# Substitutions in a minibinder against bacterial serine O-acetyltransferase

The binder covers a surface of serine O-acetyltransferase made of short strands and the loops between them. A tyrosine, an isoleucine, a methionine and small nonpolar side chains offer places to pack, while threonine, asparagines and exposed backbone offer hydrogen bonds.

Target sequence: MGKNCMIGTQVTVGGKSGHFEVPVIGDNVYLATGAKILGPIKIGNNVIVGANAVVIKDVPDNCVVAGIPAKIIKKN

Starting binder, 76 residues: SLLARPSRAQLRRAARSILRQARRKGFSKAERRRIRRAFRRNEGKTHMELLHAVDRLAASIGPSALPFDYSAFNAN

A model of the two together, with the target as the first chain:
Amino acid sequence: MGKNCMIGTQVTVGGKSGHFEVPVIGDNVYLATGAKILGPIKIGNNVIVGANAVVIKDVPDNCVVAGIPAKIIKKN
Amino acid sequence: SLLARPSRAQLRRAARSILRQARRKGFSKAERRRIRRAFRRNEGKTHMELLHAVDRLAASIGPSALPFDYSAFNAN
């Protein structure tokens, strides 16, 4: 997990059942309450992951993702 | 940047966004006042810290309080 990140409550970061490589999370990331970050994915810098989002694909820098599965809802 | 302190205009936009969403979700006047207070208490903090305070407050109100659209916090 990179620098200056913050996490809400009940956040899960990890691999899928049976196989696990750690997600790579960049700098200045907020993981909102209930978010699930799953699998060997990269989350870029300056990202907000919305509450209860399920992230299973890479997330580029400077965006907001939300939903199940998470999709980009805003790019800066 | 999430690490920047919001301008007064950015702070007002984020507050209006969250309060509009809270009203749609049926938050009581007391609950909406708690949200306003969180913005006031965190006025001198970064976008990240302010977002975290709001997210924690929403989580404490209950599961139906989430998710909020936090895209107003990720301004460049």

The binder's third helix lies across target Met6, Tyr30, Thr33 and Ile48. Its N-terminal loop reaches target Asn28 and Asn46, and its C-terminal loop runs past target Ala51, Val64 and Lys74. All structures and outcomes here are computational predictions, and none comes from an assay.

## 1. L51I, D55H and S71T

This candidate scores far below the starting design. In the start, binder Leu51 rests against target Tyr30 and Ile48, binder Asp55 hydrogen-bonds to target Tyr30 and Thr33, and binder Ser71 makes a backbone hydrogen bond to target Lys74. The candidate cannot be placed reliably on the target, and this comparison cannot separate the three effects. The start remains the current lead.

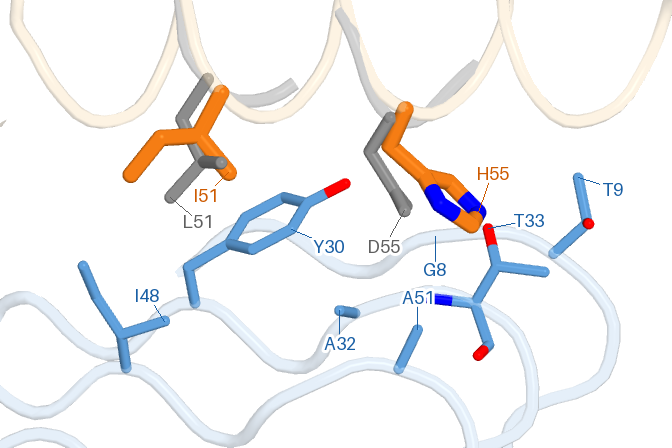
D55H and L51I overlaid on the earlier pose, with old side chains gray, new ones orange, and target residues, including Tyr30, Thr33 and Ile48, blue. Throughout, dashed lines are the polar contacts of just the one model drawn; the text follows the consensus of the predictions, so the two can differ.

## 2. S60A

Computed binding goes down sharply with S60A. Binder Ser60, in the third helix, has no persistent contact with the target, yet removing its hydroxyl leaves the binding mode uncertain. The contacts do not explain the loss.

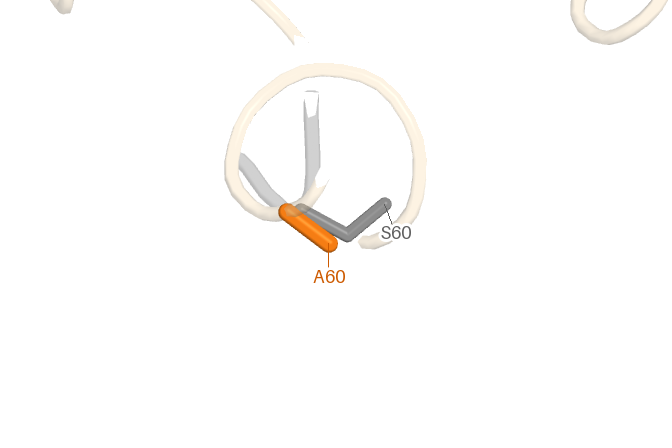
S60A, with no target residue near enough to draw.

## 3. T46S and D55I

The pair is predicted to be strongly deleterious. Binder Thr46 is a loop residue without a stable target partner, whereas Asp55 bonds to target Tyr30 and to both the side chain and backbone of target Thr33. An isoleucine side chain cannot form those hydrogen bonds, which is a plausible cause, though no dependable pose is available to check it.

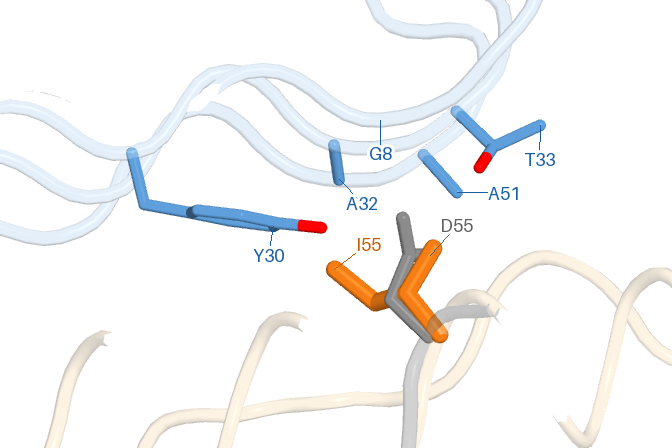
D55I overlaid on the earlier pose, beside target Tyr30, Ala32 and Thr33.

## 4. M48I, Y70F and N76E

The modelled interaction gets much weaker, and no clear arrangement emerges. In the current lead, binder Met48 lies against target Met6, Asn28, Val29 and Tyr30, binder Tyr70 meets target Ala32, and binder Asn76 grazes the target's own Asn76. Branched isoleucine may fit less well than flexible methionine, but the lost hydroxyl and added charge could also contribute.

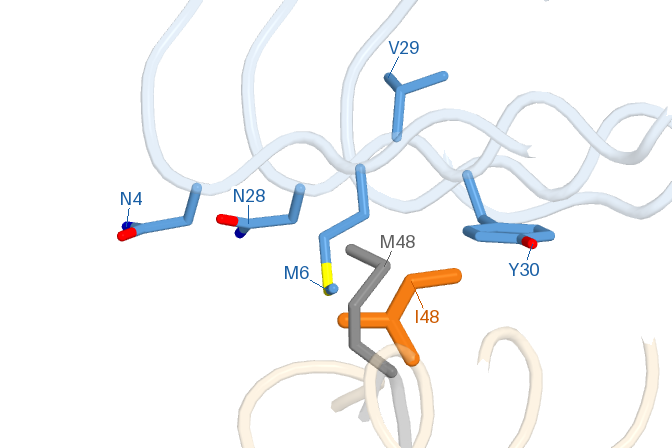
M48I overlaid on the earlier pose, among target Met6, Asn28, Val29 and Tyr30.

## 5. L2I and L3H

Together these substitutions score far below the current lead. Binder Leu2 sits against target Asn46 and Ile48, with a backbone hydrogen bond to the former, and binder Leu3 touches target Asn4 and Asn28. The candidate's placement is unreliable. New branching at position 2 or a polar ring at position 3 may unsettle this loop.

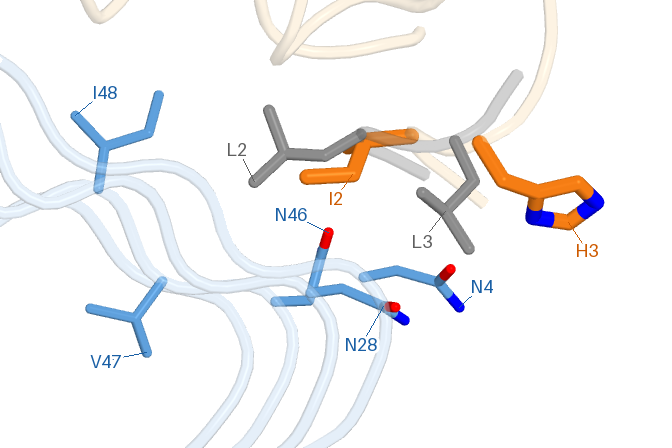
L2I and L3H overlaid on the earlier pose, near target Asn4, Asn28, Asn46 and Ile48.

## 6. L11R and P63G

Computed binding goes up, and this candidate becomes the current lead. Neither binder position 11, in the first helix, nor loop position 63 holds a target contact before or after. Elsewhere, binder Asn74 loses its hydrogen bond to the backbone of target Asn46. Glycine may let the loop settle differently, but the contacts do not account for the gain, and neither substitution can be credited alone.

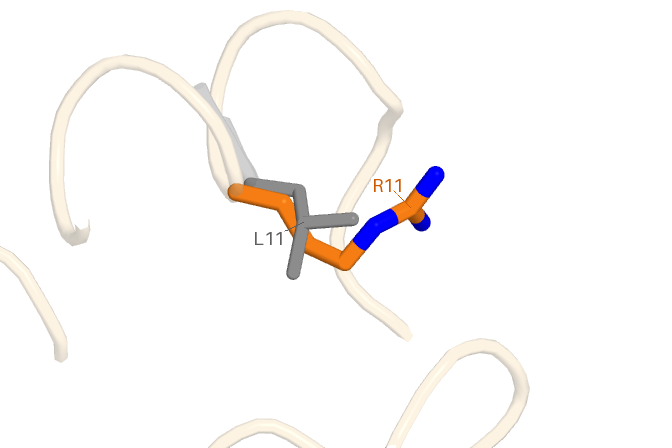
L11R, with no target residue within drawing range.

## 7. L3A

L3A is predicted to be beneficial and joins L11R and P63G in the current lead. Binder Leu3 lies against target Asn4 and Asn28, whereas alanine only brushes them. A large hydrophobic side chain may gain little beside these polar amides while hindering their access to water.

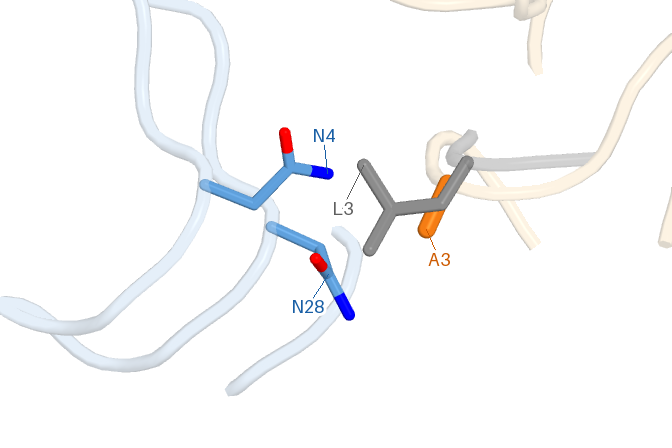
L3A beside target Asn4 and Asn28.

## 8. E49L, Y70L and S71E

Computed binding drops steeply, leaving no trustworthy pose. Beforehand, binder Glu49 skims target Met6, binder Tyr70 contacts target Ala32, and binder Ser71 contacts target Lys74. Glutamate near a lysine could form a salt bridge, but any such benefit appears outweighed in this combination.

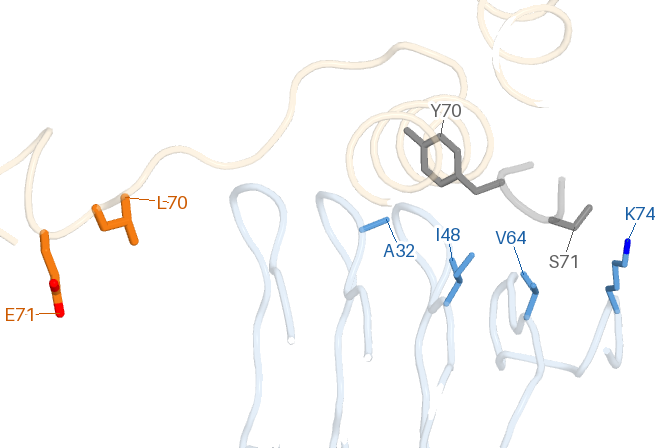
Y70L and S71E overlaid on the earlier pose, with target Ala32, Ile48, Val64 and Lys74.

## 9. H52Q

The modelled interaction gets weaker with H52Q. Like binder His52, glutamine lies against target Met6 and Tyr30, but its hydrogen bond goes to the backbone of target Ile7 instead of to Tyr30. Binder Arg56 gains bonds to the backbone of target Ile7 and Gly8, binder Glu49 settles against target Met6, and the two chains' Asn76 residues lose their packing. The histidine ring and its bond to the tyrosine seem worth more than these new contacts.

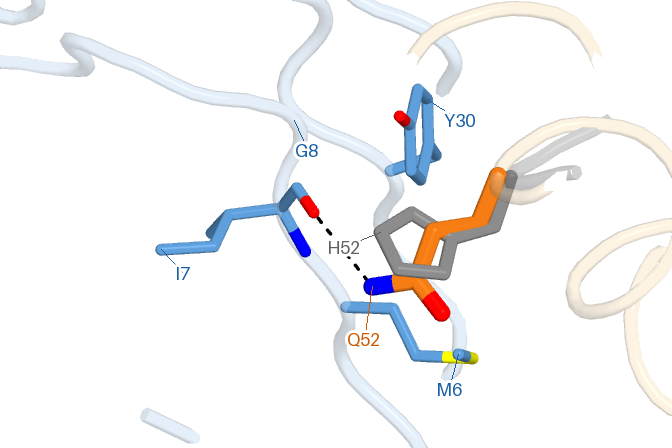
H52Q with target Met6, Ile7, Gly8 and Tyr30.

## 10. L51I

On its own, L51I is predicted to be strongly deleterious. Isoleucine still touches target Tyr30 and Ile48, but the surroundings shift. Binder Tyr70 moves from target Ala32 to Ile48, binder Met48 adds contacts with target Asn4 and Cys5, and binder Asn74 loses its packing with target Val64 and its hydrogen bond to target Asn76. Branching next to the helix backbone probably changes how the binder seats. This substitution could therefore have been enough to cause the loss in candidate 1.

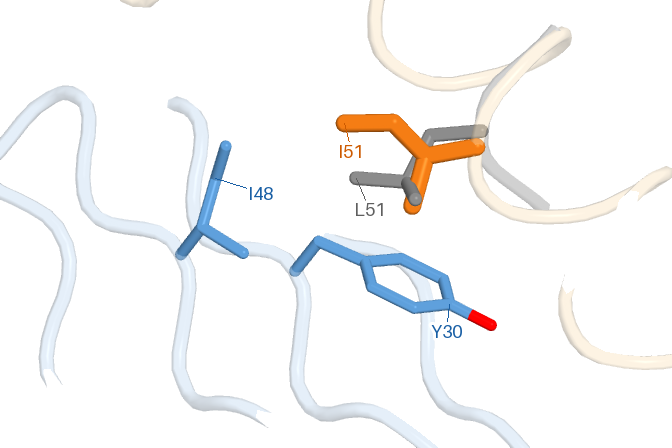
L51I against target Tyr30 and Ile48.

## 11. M48N and S64N

This pair scores far below the current lead, with its binding geometry unresolved. Binder Met48 spans target Met6, Asn28, Val29 and Tyr30, and short, polar asparagine is unlikely to cover the same patch. However, binder Ser64 makes a backbone hydrogen bond to target Asn52 in the current lead, so its replacement may matter too.

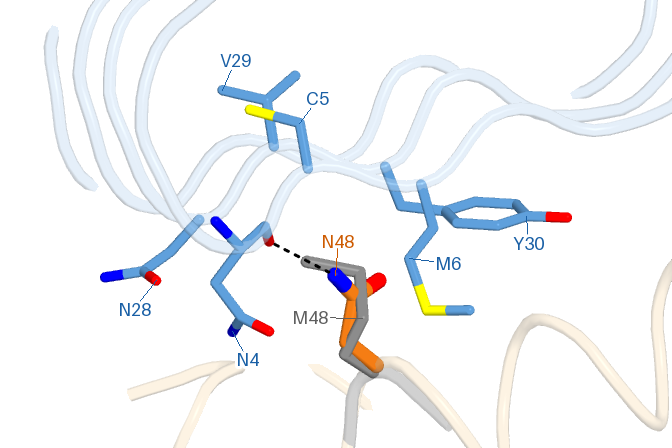
M48N near target Met6, Asn28, Val29 and Tyr30.

## 12. F73I

F73I makes the modelled interaction much weaker. Binder Phe73 has only a glancing contact with target Ile48, and isoleucine keeps no regular contact. Packing is also lost between binder Asn74 and target Val64, and between the two Asn76 residues. The ring may help hold the C-terminal loop in place for its neighbours.

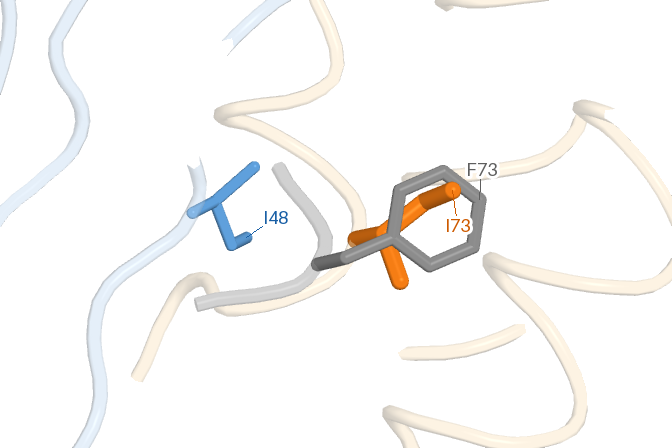
F73I near target Ile48.

## 13. L2E, D55N and N76D

Computed binding falls by a wide margin, and the complex becomes ill defined. L2E puts a charge where binder Leu2 meets target Asn28, Asn46 and Ile48, and N76D adds another beside target Asn76. D55N keeps the shape of binder Asp55 but removes its charge, possibly weakening its bonds to target Tyr30 and Thr33. Any of the three could be responsible.

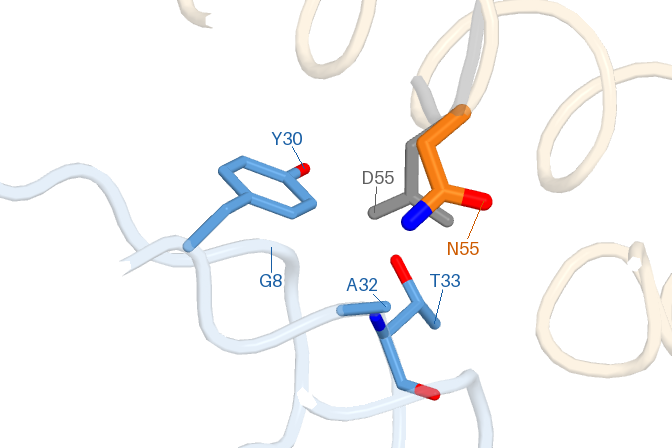
D55N overlaid on the earlier pose, with target Gly8, Tyr30, Ala32 and Thr33.

## 14. A3I, D55Q and N76F

The combination is predicted to be highly deleterious and yields no credible pose. A3I restores hydrophobic bulk beside target Asn4 and Asn28, where trimming it helped. Glutamine at binder position 55 may be too long to bond to target Tyr30 and Thr33 as aspartate does, while N76F puts a ring next to target Asn76.

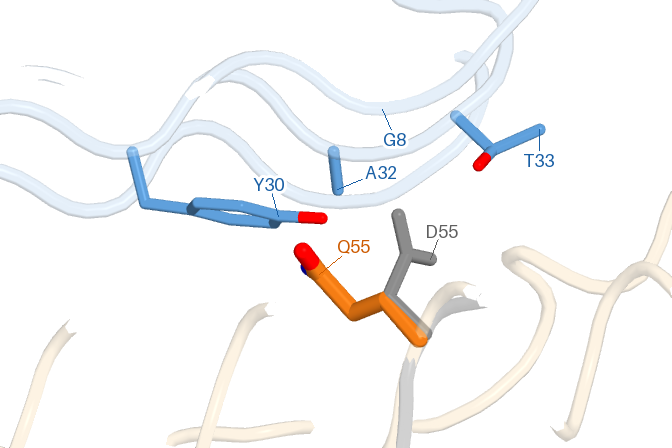
D55Q overlaid on the earlier pose, near target Tyr30, Ala32 and Thr33.

## 15. H47F, A58V and S60A

This candidate scores above the current lead and replaces it. All three positions lie in the binder's third helix, and none engages the target consistently before or after. Elsewhere, binder Leu2 loses its packing against target Asn46. The more hydrophobic side chains might improve the binder's internal packing, though the contacts offer no explanation. S60A alone was strongly deleterious in the starting design, so its effect may depend on the surrounding sequence.

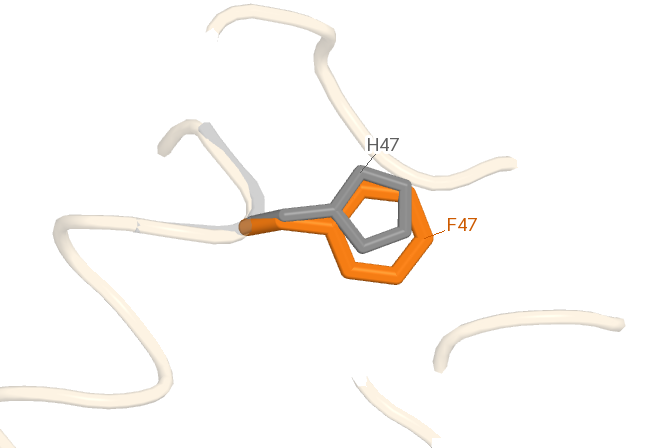
H47F, with no target residue close enough to show.

## 16. L66F

L66F is predicted to be roughly neutral and is not carried forward. Binder Leu66 rests on target Thr33 and Ala51, whereas phenylalanine finds no lasting partner. This suggests that the loop contact contributes little.

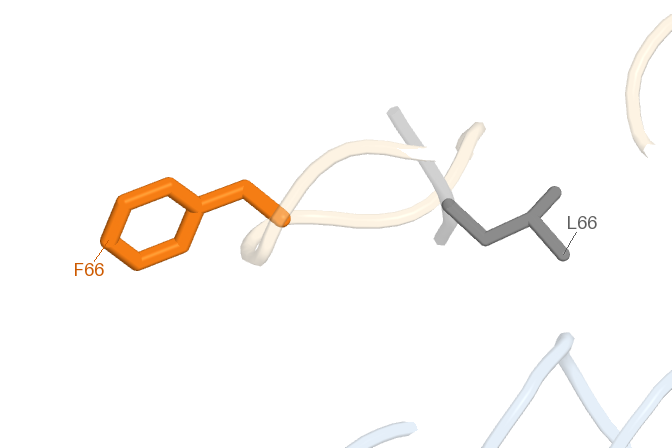
L66F, with the old binder overlaid on the new pose and no target residue near enough to draw.

## 17. L2P, H52R and P67T

The modelled interaction weakens greatly, and the binder's position becomes uncertain. Proline restricts the backbone and lacks an amide hydrogen, which may disrupt binder Leu2's backbone bond to target Asn46. H52R removes the ring that bonds to target Tyr30, and P67T replaces a rigid residue lying against target Ala51. Their separate effects are unknown.

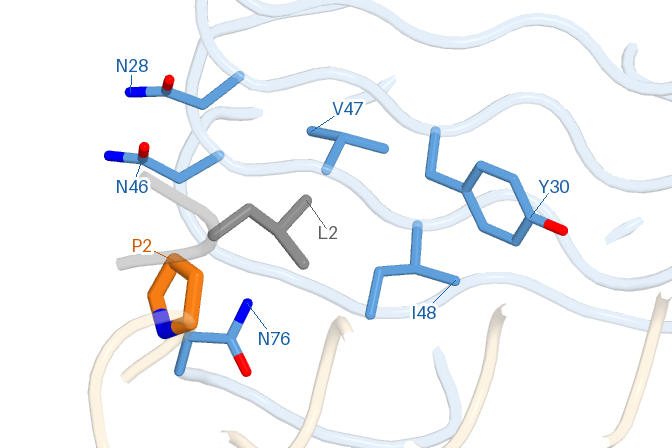
L2P near target Asn28, Asn46 and Ile48.

## 18. D55Y and N76Y

Computed binding goes down sharply, without a reliable pose. Tyrosine is probably too bulky to reproduce binder Asp55's hydrogen bonds to target Tyr30 and Thr33. The second tyrosine, replacing a residue that touches target Asn76, may add to the loss.

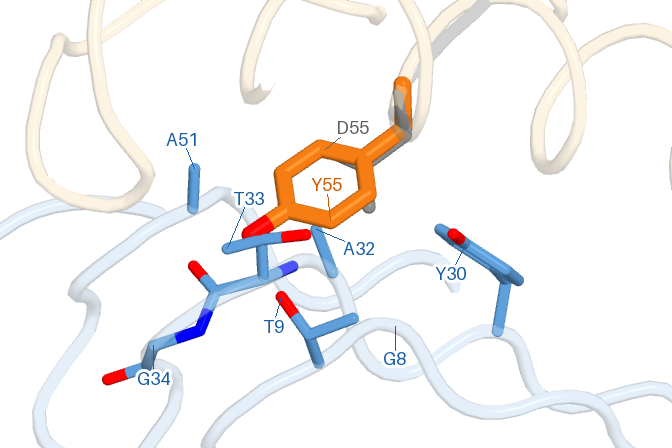
D55Y overlaid on the earlier pose, among target Tyr30, Ala32, Thr33 and Gly34.

## The final design

Candidate 15 is the best overall and scores far above the start. It carries L3A, L11R, H47F, A58V, S60A and P63G.

Final sequence: SLAARPSRAQRRRAARSILRQARRKGFSKAERRRIRRAFRRNEGKTFMELLHAVDRLVAAIGGSALPFDYSAFNAN

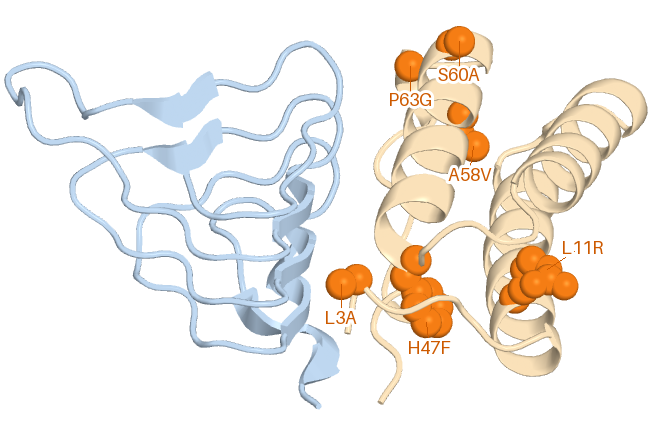
The final complex, with the target pale blue, the binder pale orange, and side chains that differ from the start as orange spheres.

## What this target wants from a binder

The predictions favor a helix fitted closely around target Tyr30. Single substitutions give the clearest evidence: binder position 51 prefers leucine to isoleucine against target Tyr30 and Ile48, and position 52 prefers a hydrogen-bonding histidine to glutamine. Flexible, nonpolar Met48 and short, charged Asp55 complete this face of the binder, the latter bonding to target Tyr30 and Thr33. Every candidate replacing either scores far lower, although each also carries other substitutions.

In the binder's loops, the best design keeps Leu2 and Tyr70 against target Ile48, with Ser71 and Asn74 making backbone hydrogen bonds to target Lys74. The predictions favor small alanine over leucine at binder position 3 and aromatic phenylalanine over isoleucine at 73, while position 66 tolerates leucine or phenylalanine.

They argue against changing the branching, length or charge of the central contacts, even conservatively. The predicted gains come from trimming a hydrophobic side chain beside the target's asparagines and from combined substitutions away from direct contact.